The target is PTS sugar transporter subunit IIB from Lactobacillus.

Target sequence: MKIVAVCGMGMGSSLIAKMNIDSILNEKGIEGTVENCDVGSVSGHPADWYVATQEIANNMPEEFKKRTIILHDFVNKDEMEKELSKYLF

Starting nanobody, numbered sequentially along the chain: QVKLQQSGGGLVQPGGSLRLSCAASESTSRAYRMGWYRQAPGNQRELVATIVGTINTKYADSVKGRFTISRDNAKNTVYLQMNNLEPGDTAVYYCNLAIRLTLDELVEYWGQGTQVTVSS

Backbone model:
């Protein structure tokens, strides 16, 4: 499974997003890779799933939104895990 | 189209063991969930066990401690190890595979069923 974390410009939280999602996948015993990109580059980063905050998701091309999981932020690992579990686990 | 081929099952005495297998025709590494259900005559189909990934398992209370679900992604196969079998475990066992395509699209596939009979 490949997940792309879609971030806004100034991708200061992108490493944290990758680390937290990687940790969640490992704890669930799920094979997968996590990459990040900015919203302007999403078409160049095909993935099985995308994760984004609501603001970033609103700016994504429509064809990606049906596979985009909305996260409140990329820092609260427990909330991230809860939200991902609705669709992936 | 994913096809699920079940094997195992049969007649066993109380206290005996069986291992059920369910092989998928395609990779299961992207499956949202795999599981085992059972249906006795005159009853509704009930959940026995589910697995997400390789370690996230859930069991019906009636089988906890006796049954173990496991998954081998390299073989696209899910297993149900059934120990200390009781007459109440007599049923047709179905494997299930669920794949999520989008936020709104979940597709389920069912095996053909295998009979397990626990009788003295």
């Amino acid at each position: 499974m490949k997940i792309v974390a879609v971030c806004g410009m100034g991708m200061g939280s992108s490493l944290i997003a990758k680390m937290n999602i990687d940790s969640i996948l490992n704890e669930k015993g799920i094979e997968g890779t996590v990459e990040n990109c900015d919203v302007g580059s999403v078409s160049g980063h095909p993935a099985d799933w995308y994760v984004a905050t609501q603001e970033i998701a609103n700016n994504m091309p429509e064809e990606f939104k049906k596979r985009t999981i909305i996260l409140h932020d990329f820092v609260n690992k427990d909330e991230m895990e809860k939200e991902l579990s609705k669709y992936l686990f | 189209q994913v096809k699920l081929q079940q094997s195992g099952g049969g007649l066993v005495q109380p206290g005996g063991s069986l291992r059920l297998s369910c092989a998928a025709s395609e990779s299961t590494s992207r499956a949202y969930r795999m599981g085992w259900y059972r249906q006795a005559p005159g009853n509704q189909r009930e959940l026995v066990a589910t697995i997400v990934g390789t370690i996230n398992t859930k069991y019906a209370d009636s089988v906890k401690g006796r049954f173990t679900i496991s998954r081998d992604n390299a073989k696209n196969t899910v297993y149900l190890q059934m120990n200390n079998l009781e007459p109440g475990d007599t049923a047709v066992y179905y494997c299930n595979l669920a794949i999520r395509l989008t936020l709104d699209e979940l597709v389920e596939y069912w095996g053909q069923g295998t009979q397990v009979t626990v009788s003295s």

All structures and binding effects here are model predictions, and experiments might show something different.

The first mutant carries T102I, and its predicted affinity stands below that of the starting design. Thr102, in the nanobody's CDR3, rests against the target's loop residues Lys66 and Arg67. With isoleucine, the model finds no reliable placement for the binder. A larger, wholly nonpolar side chain may be a poor neighbor for this charged loop.

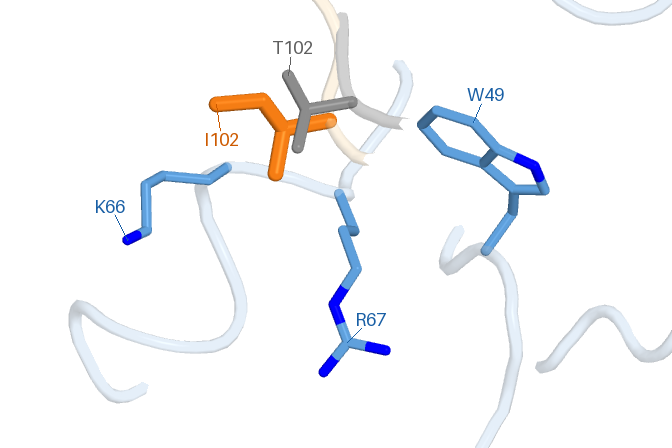
T102I near the target's Trp49, Lys66 and Arg67, with the old side chain in gray, the new one in orange and target residues in blue. Here and below, any dashes link polar atoms that lie close in one sampled model; some don't hold up in repeat predictions, and the text doesn't count them.

The computed effect of R100E on binding, judged against the starting design, is a large reduction. Arg100 of CDR3 lies against the target's Trp49 and Tyr87 and hydrogen bonds to the Tyr87 backbone. Glutamate leaves the binding mode uncertain. It is shorter, oppositely charged and unable to donate a hydrogen bond, so it probably cannot replace arginine beside these rings.

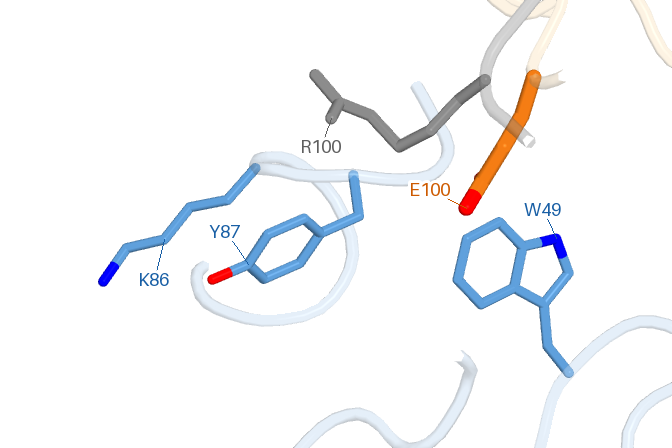
R100E laid onto the earlier design's pose, with the target's Trp49, Lys86 and Tyr87.

I'd call Y32Q+L103S a heavy loser for predicted binding. In CDR1, Tyr32 touches the target's Tyr87, Leu88 and Phe89. In CDR3, Leu103 nestles against Trp49, Lys66, Thr68 and Tyr87 and makes a backbone hydrogen bond with Lys66. The mutant has no dependable pose. Both edits remove nonpolar surface, and their effects cannot be separated here.

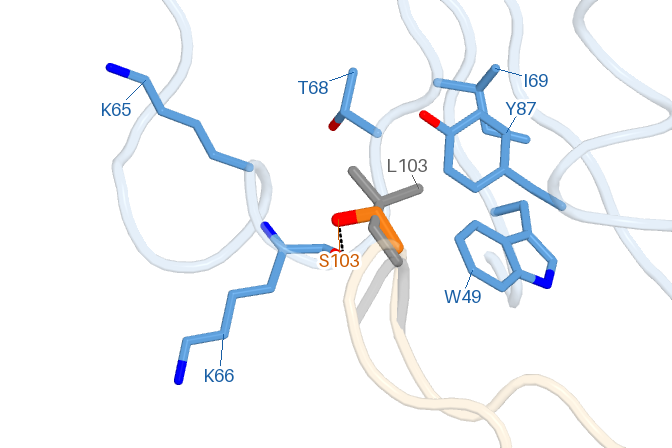
L103S among the target's Trp49, Lys66, Thr68 and Tyr87.

Modelled affinity after T54R+L103P stands below that of the starting design. Thr54 of CDR2 hydrogen bonds to the backbone of the target's Gly29 through both its own backbone and its side chain. No convincing complex emerges for the mutant. Arginine may be too long for that close fit, while proline removes Leu103's branched side chain and backbone NH. Either could be responsible.

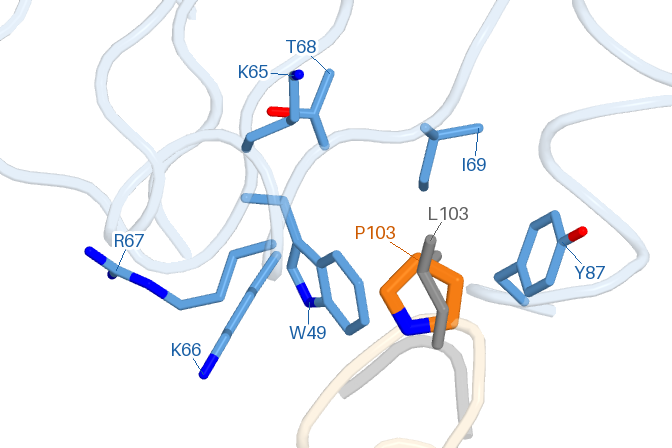
L103P beside the target's Trp49, Lys66, Thr68 and Tyr87.

The expected effect of A31I+V52I on binding is roughly neutral, so the starting design stays. Position 31 in CDR1 makes no lasting target contact with either side chain, and Ile52 in CDR2 touches the target's Phe89 just as valine does. The binder's Leu103 gains contact with Ile69, but its Arg30 approaches the like-charged Arg67 of the target. These changes may offset each other.

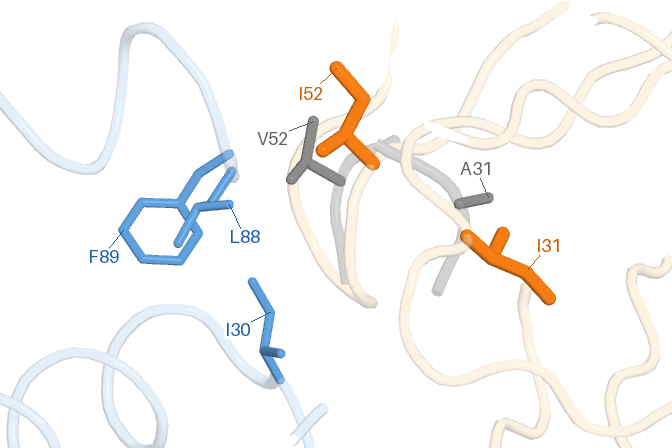
A31I+V52I with the target's Ile30, Leu88 and Phe89.

I'd call I55L a winner for predicted binding, and it becomes the best design so far. Ile55 of CDR2 sits against the target's Lys28 and Gly29, where a helix gives way to a loop. Leucine keeps that packing and adds a backbone hydrogen bond with Lys28, perhaps because branching farther from the main chain allows a closer approach.

Other contacts shift too. The binder's Ser29 forms a backbone hydrogen bond with the target's Met1, Ala31 touches Met1, and Val52 reaches Ile30. Tyr32, meanwhile, lets go of Leu88 and Phe89.

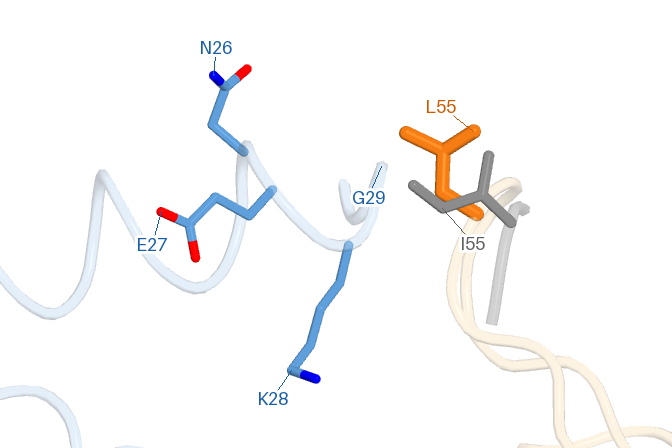
I55L next to the target's Asn26, Glu27, Lys28 and Gly29.

Computed affinity after L103Q stands below that of the best design so far. Glutamine retains leucine's contacts with the target's Trp49, Lys66 and Tyr87, including the backbone bond, and trades packing on Thr68 for a hydrogen bond to its backbone. Elsewhere, the binder's Arg100 loses its bond to Tyr87, and Asn56 comes off Lys28. This partly aromatic site seems to suit a nonpolar side chain, even when a polar one finds a partner.

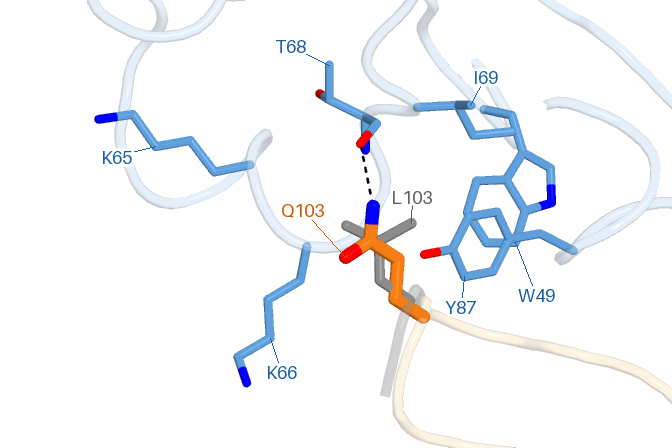
L103Q among the target's Trp49, Lys66, Thr68 and Tyr87.

The modelled effect of L55R+L103P, judged against the best design so far, is a steep reduction. Arg55 hydrogen bonds to the backbone of the target's Asn26 and still touches Gly29, but gives up Lys28. Pro103 contacts Trp49, Arg67 and Tyr87 while losing Thr68 and Lys66, backbone bond included.

The binder's Tyr32 returns to Tyr87, Leu88 and Phe89, but CDR1 releases Met1 and Thr54 loses its main-chain bond with Gly29. Weaker backbone pairing across the CDRs is a plausible cause, though neither edit can be singled out.

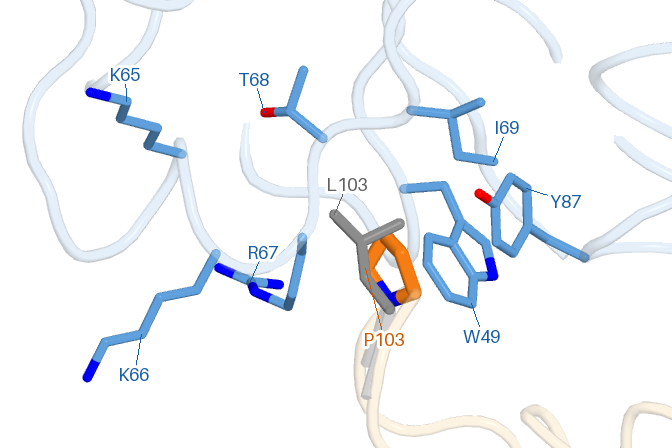
L103P with the target's Trp49, Lys66, Arg67 and Tyr87.

I'd call A31I+Y32N a big winner for predicted binding, and both edits join I55L in the best design so far. Where Ala31 touches only the target's Met1, isoleucine spans Met1, Ile30 and Leu88, a hydrophobic cluster well matched to it. Neither the outgoing Tyr32 nor Asn32 holds a steady contact, and the binder's Thr54 adds a backbone bond with Lys28.

Ile31 is the tempting explanation, yet it makes no lasting contact in the earlier A31I+V52I mutant. Its fit may depend on Leu55 or the smaller residue at 32, so the credit belongs to the combination.

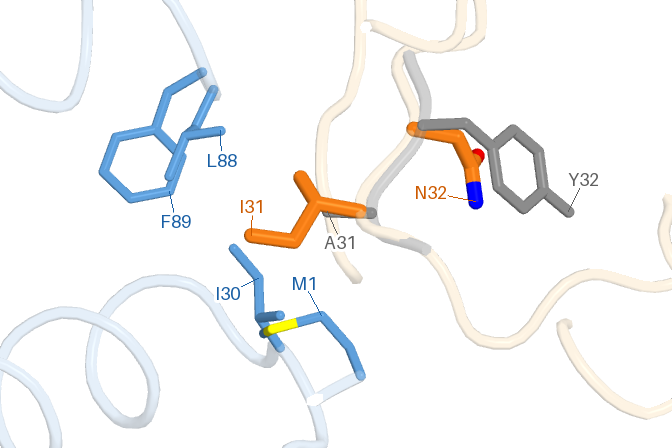
A31I+Y32N with the target's Met1, Ile30, Leu88 and Phe89.

Expected affinity after S29A stands below that of the best design so far. Alanine preserves Ser29's backbone hydrogen bond with the target's Met1, but the neighboring Arg30 loses a salt bridge that it makes with the target's Asp48. The serine hydroxyl may help hold CDR1 in a shape that allows this pairing.

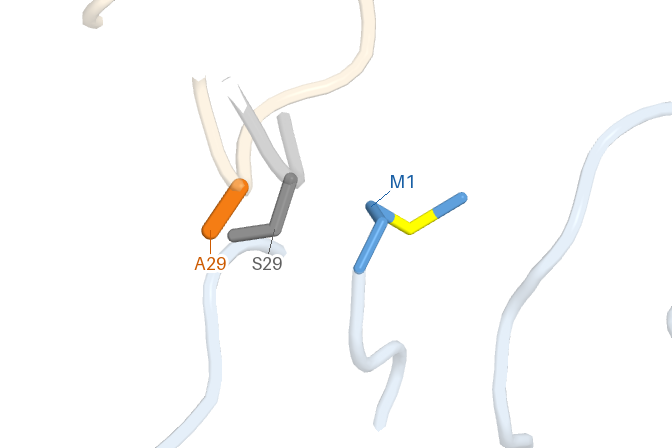
S29A beside the target's Met1.

The predicted effect of G53A on binding is a large reduction. Gly53 of CDR2 only grazes the target's Lys28, Gly29 and Ile30, whereas alanine presses on Ile30. That gain comes with losses: the binder's Ser29 and Thr54 drop their backbone bonds with Met1 and Lys28, respectively, and Arg30 parts from Asp48. Even a methyl group seems enough to disturb this close fit.

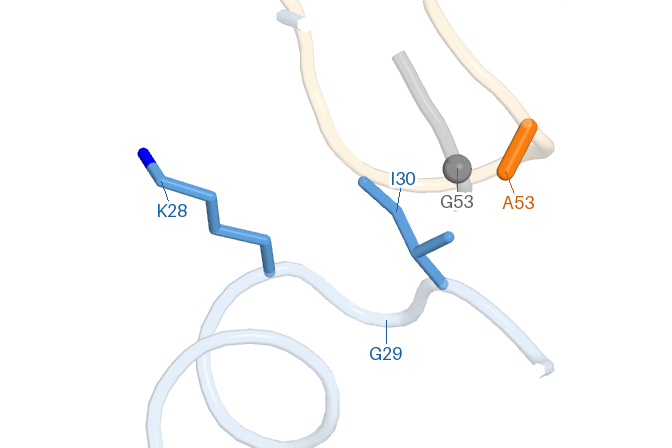
G53A against the target's Lys28, Gly29 and Ile30.

I'd call R33Y+L55D a major loser for computed binding. Arg33 of CDR1 just brushes the target's Phe89, while Leu55 provides packing and a backbone bond at Lys28. The model cannot place this mutant with confidence. Aspartate removes nonpolar surface and brings negative charge near the end of a helix, where it is generally unwelcome, but the tyrosine may contribute too.

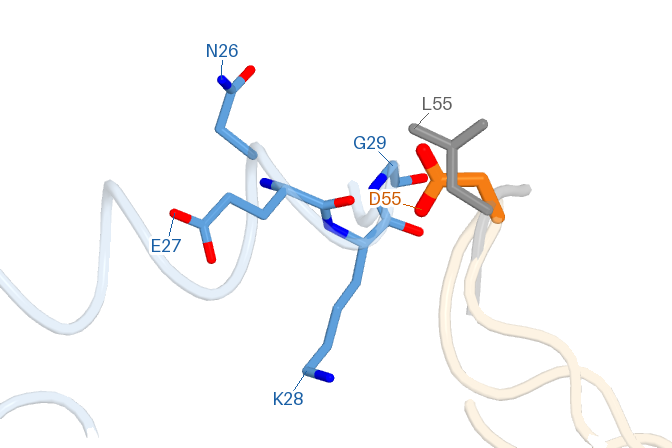
L55D laid onto the earlier design's pose, with the target's Asn26, Glu27, Lys28 and Gly29.

Predicted affinity after L55P+N56T stands far below that of the best design so far. Leu55 and its CDR2 neighbor Asn56 both pack against the target's Lys28 and hydrogen bond to it. Proline and threonine hardly reach that residue, and the binder's Val52 loses Ile30. Proline's constrained backbone and threonine's shorter polar reach could each loosen the loop's hold.

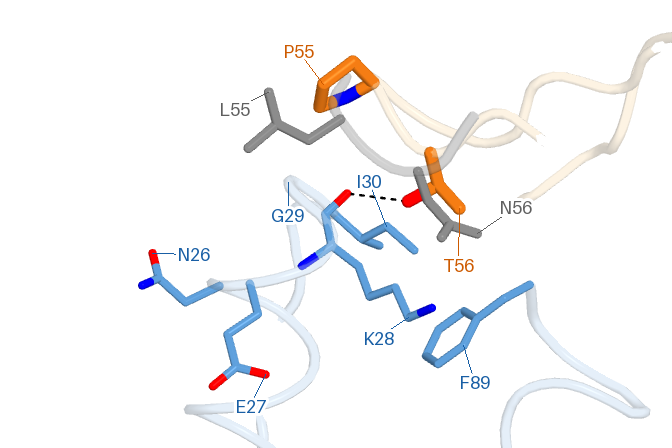
L55P+N56T near the target's Lys28, Gly29 and Ile30.

The expected effect of T54Q, judged against the best design so far, is a sharp reduction in binding. Glutamine keeps the main-chain bond with the target's Gly29 but loses threonine's side-chain bond there and its backbone bond with Lys28. The binder's Asn56 also stops hydrogen bonding to Lys28. Being polar is apparently not enough, as the hydrogen-bonding group may need to sit close to the main chain.

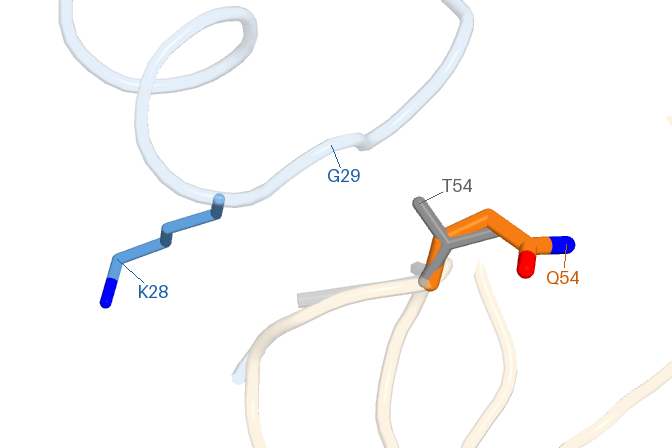
T54Q beside the target's Lys28 and Gly29.

I'd call T54G a heavy loser for modelled binding. Of threonine's hydrogen bonds, glycine likewise retains only the main-chain one with the target's Gly29. The binder's Leu55 loses its backbone bond with Lys28, Asn56 swaps its existing bond to Lys28 for a backbone one, and Arg30 leaves Asp48. Ile31 gains Phe89, to little apparent benefit. Since longer and shorter replacements both fare poorly, threonine's compact, hydroxyl-bearing shape probably organizes this loop.

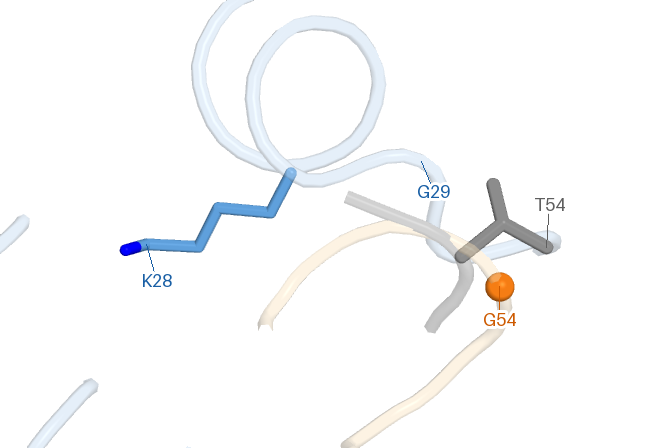
T54G beside the target's Lys28 and Gly29.

Computed affinity after S29D+K58R stands far below that of the best design so far. Asp29 lacks serine's backbone bond with the target's Met1 and scarcely touches it. Position 58 in CDR2 only skims Phe89, whether lysine or arginine. The binder's Thr54 and Asn56 also lose hydrogen bonds to Lys28. The local change is clearer at 29, although neither edit is tested alone.

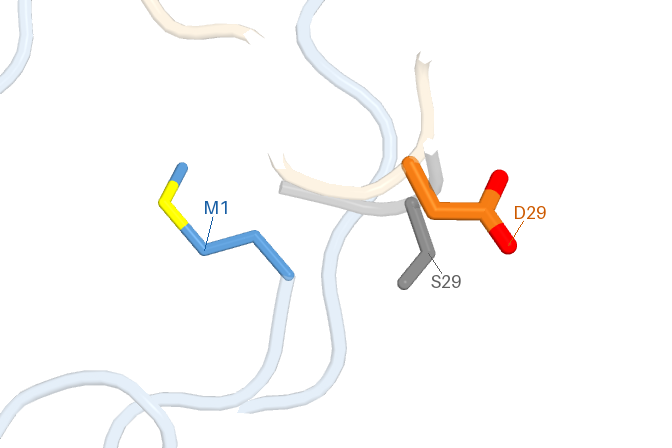
S29D near the target's Met1.

The modelled effect of R100L+T102V on binding is a large reduction. The model settles on no trustworthy pose to replace the one in which Arg100 meets the target's Trp49 and Tyr87 and Thr102 meets Lys66 and Arg67. Leucine cannot make arginine's side-chain hydrogen bond, and valine copies threonine's shape without its hydroxyl. Together with R100E and T102I, this suggests that these positions need their particular polar groups.

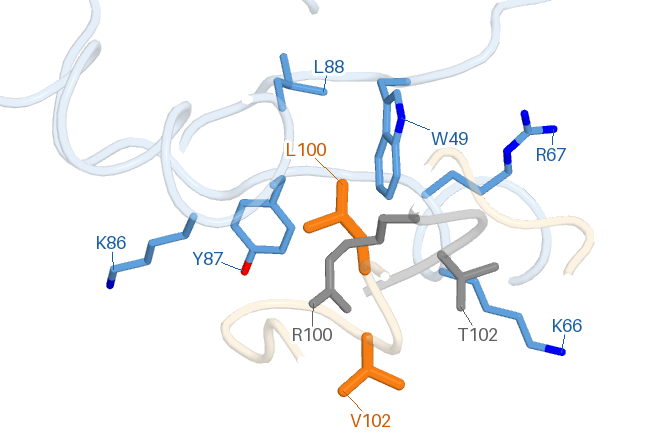
R100L+T102V with the target's Trp49, Lys66, Arg67 and Tyr87.

I'd call R33S a big loser for predicted binding. Arg33 has only glancing contact with the target's Phe89, serine has no steady contact, and the binder's Thr54 loses its backbone bond with Lys28. These small changes do not readily explain so large a drop. Arginine might support the binder's loops or offer useful charge near the end of the target chain.

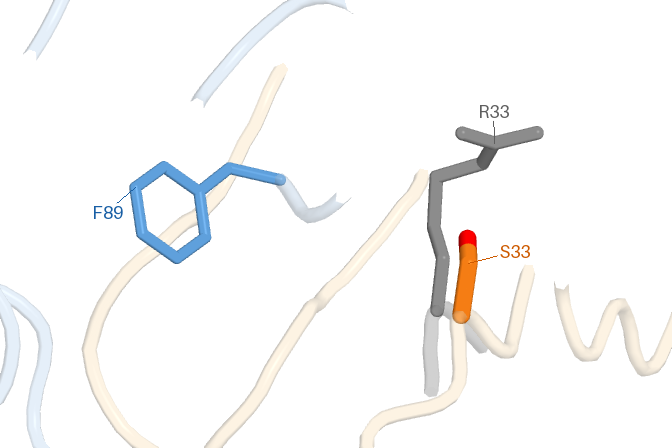
R33S near the target's Phe89.

The best design overall is A31I+Y32N+I55L. It has a confidently modelled interface and is predicted to bind far better than the starting nanobody.

Final sequence: QVKLQQSGGGLVQPGGSLRLSCAASESTSRINRMGWYRQAPGNQRELVATIVGTLNTKYADSVKGRFTISRDNAKNTVYLQMNNLEPGDTAVYYCNLAIRLTLDELVEYWGQGTQVTVSS

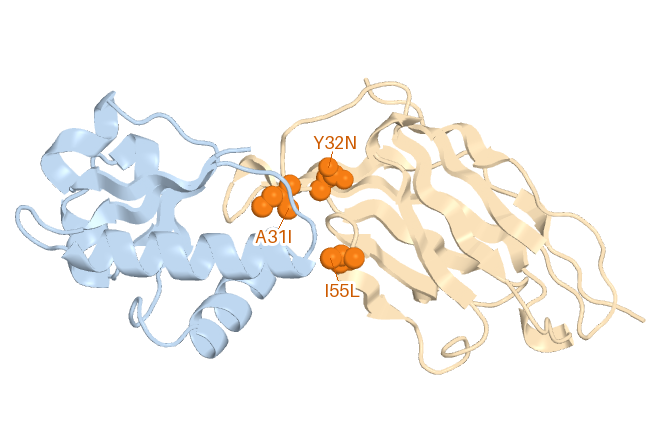
The final complex, with the target in pale blue, the binder in pale orange and side chains that differ from the start as orange spheres.

The predictions favor a binder that engages this target with all its CDRs. In CDR1, they favor Ser29 pairing with the backbone of the target's Met1, Arg30 bridging to Asp48, and a branched hydrophobic residue at 31 against Met1, Ile30 and Leu88, here accompanied by Asn32. Arg33 is worth keeping despite its faint contact.

In CDR2, they favor close backbone pairing with the target's Lys28 and Gly29, supported by a tiny Gly53, a short hydroxyl-bearing Thr54, a nonpolar Leu55 and a hydrogen-bonding Asn56. Val52 adds packing on Ile30 and Phe89. In CDR3, they favor the long, positive Arg100 and the hydrophobic Leu103 against the target's Trp49 and Tyr87, with a small polar Thr102 beside Lys66 and Arg67.

The changes to avoid, on these predictions, are added bulk at 53, replacement of Ser29 or Thr54, acidic or nonpolar residues at 100, nonpolar ones at 102 and polar ones at 103. Proline at 55 or 103 and charge at 55 also look risky, though they appear only in paired edits. A new contact seems to pay off only when the surrounding network of hydrogen bonds survives.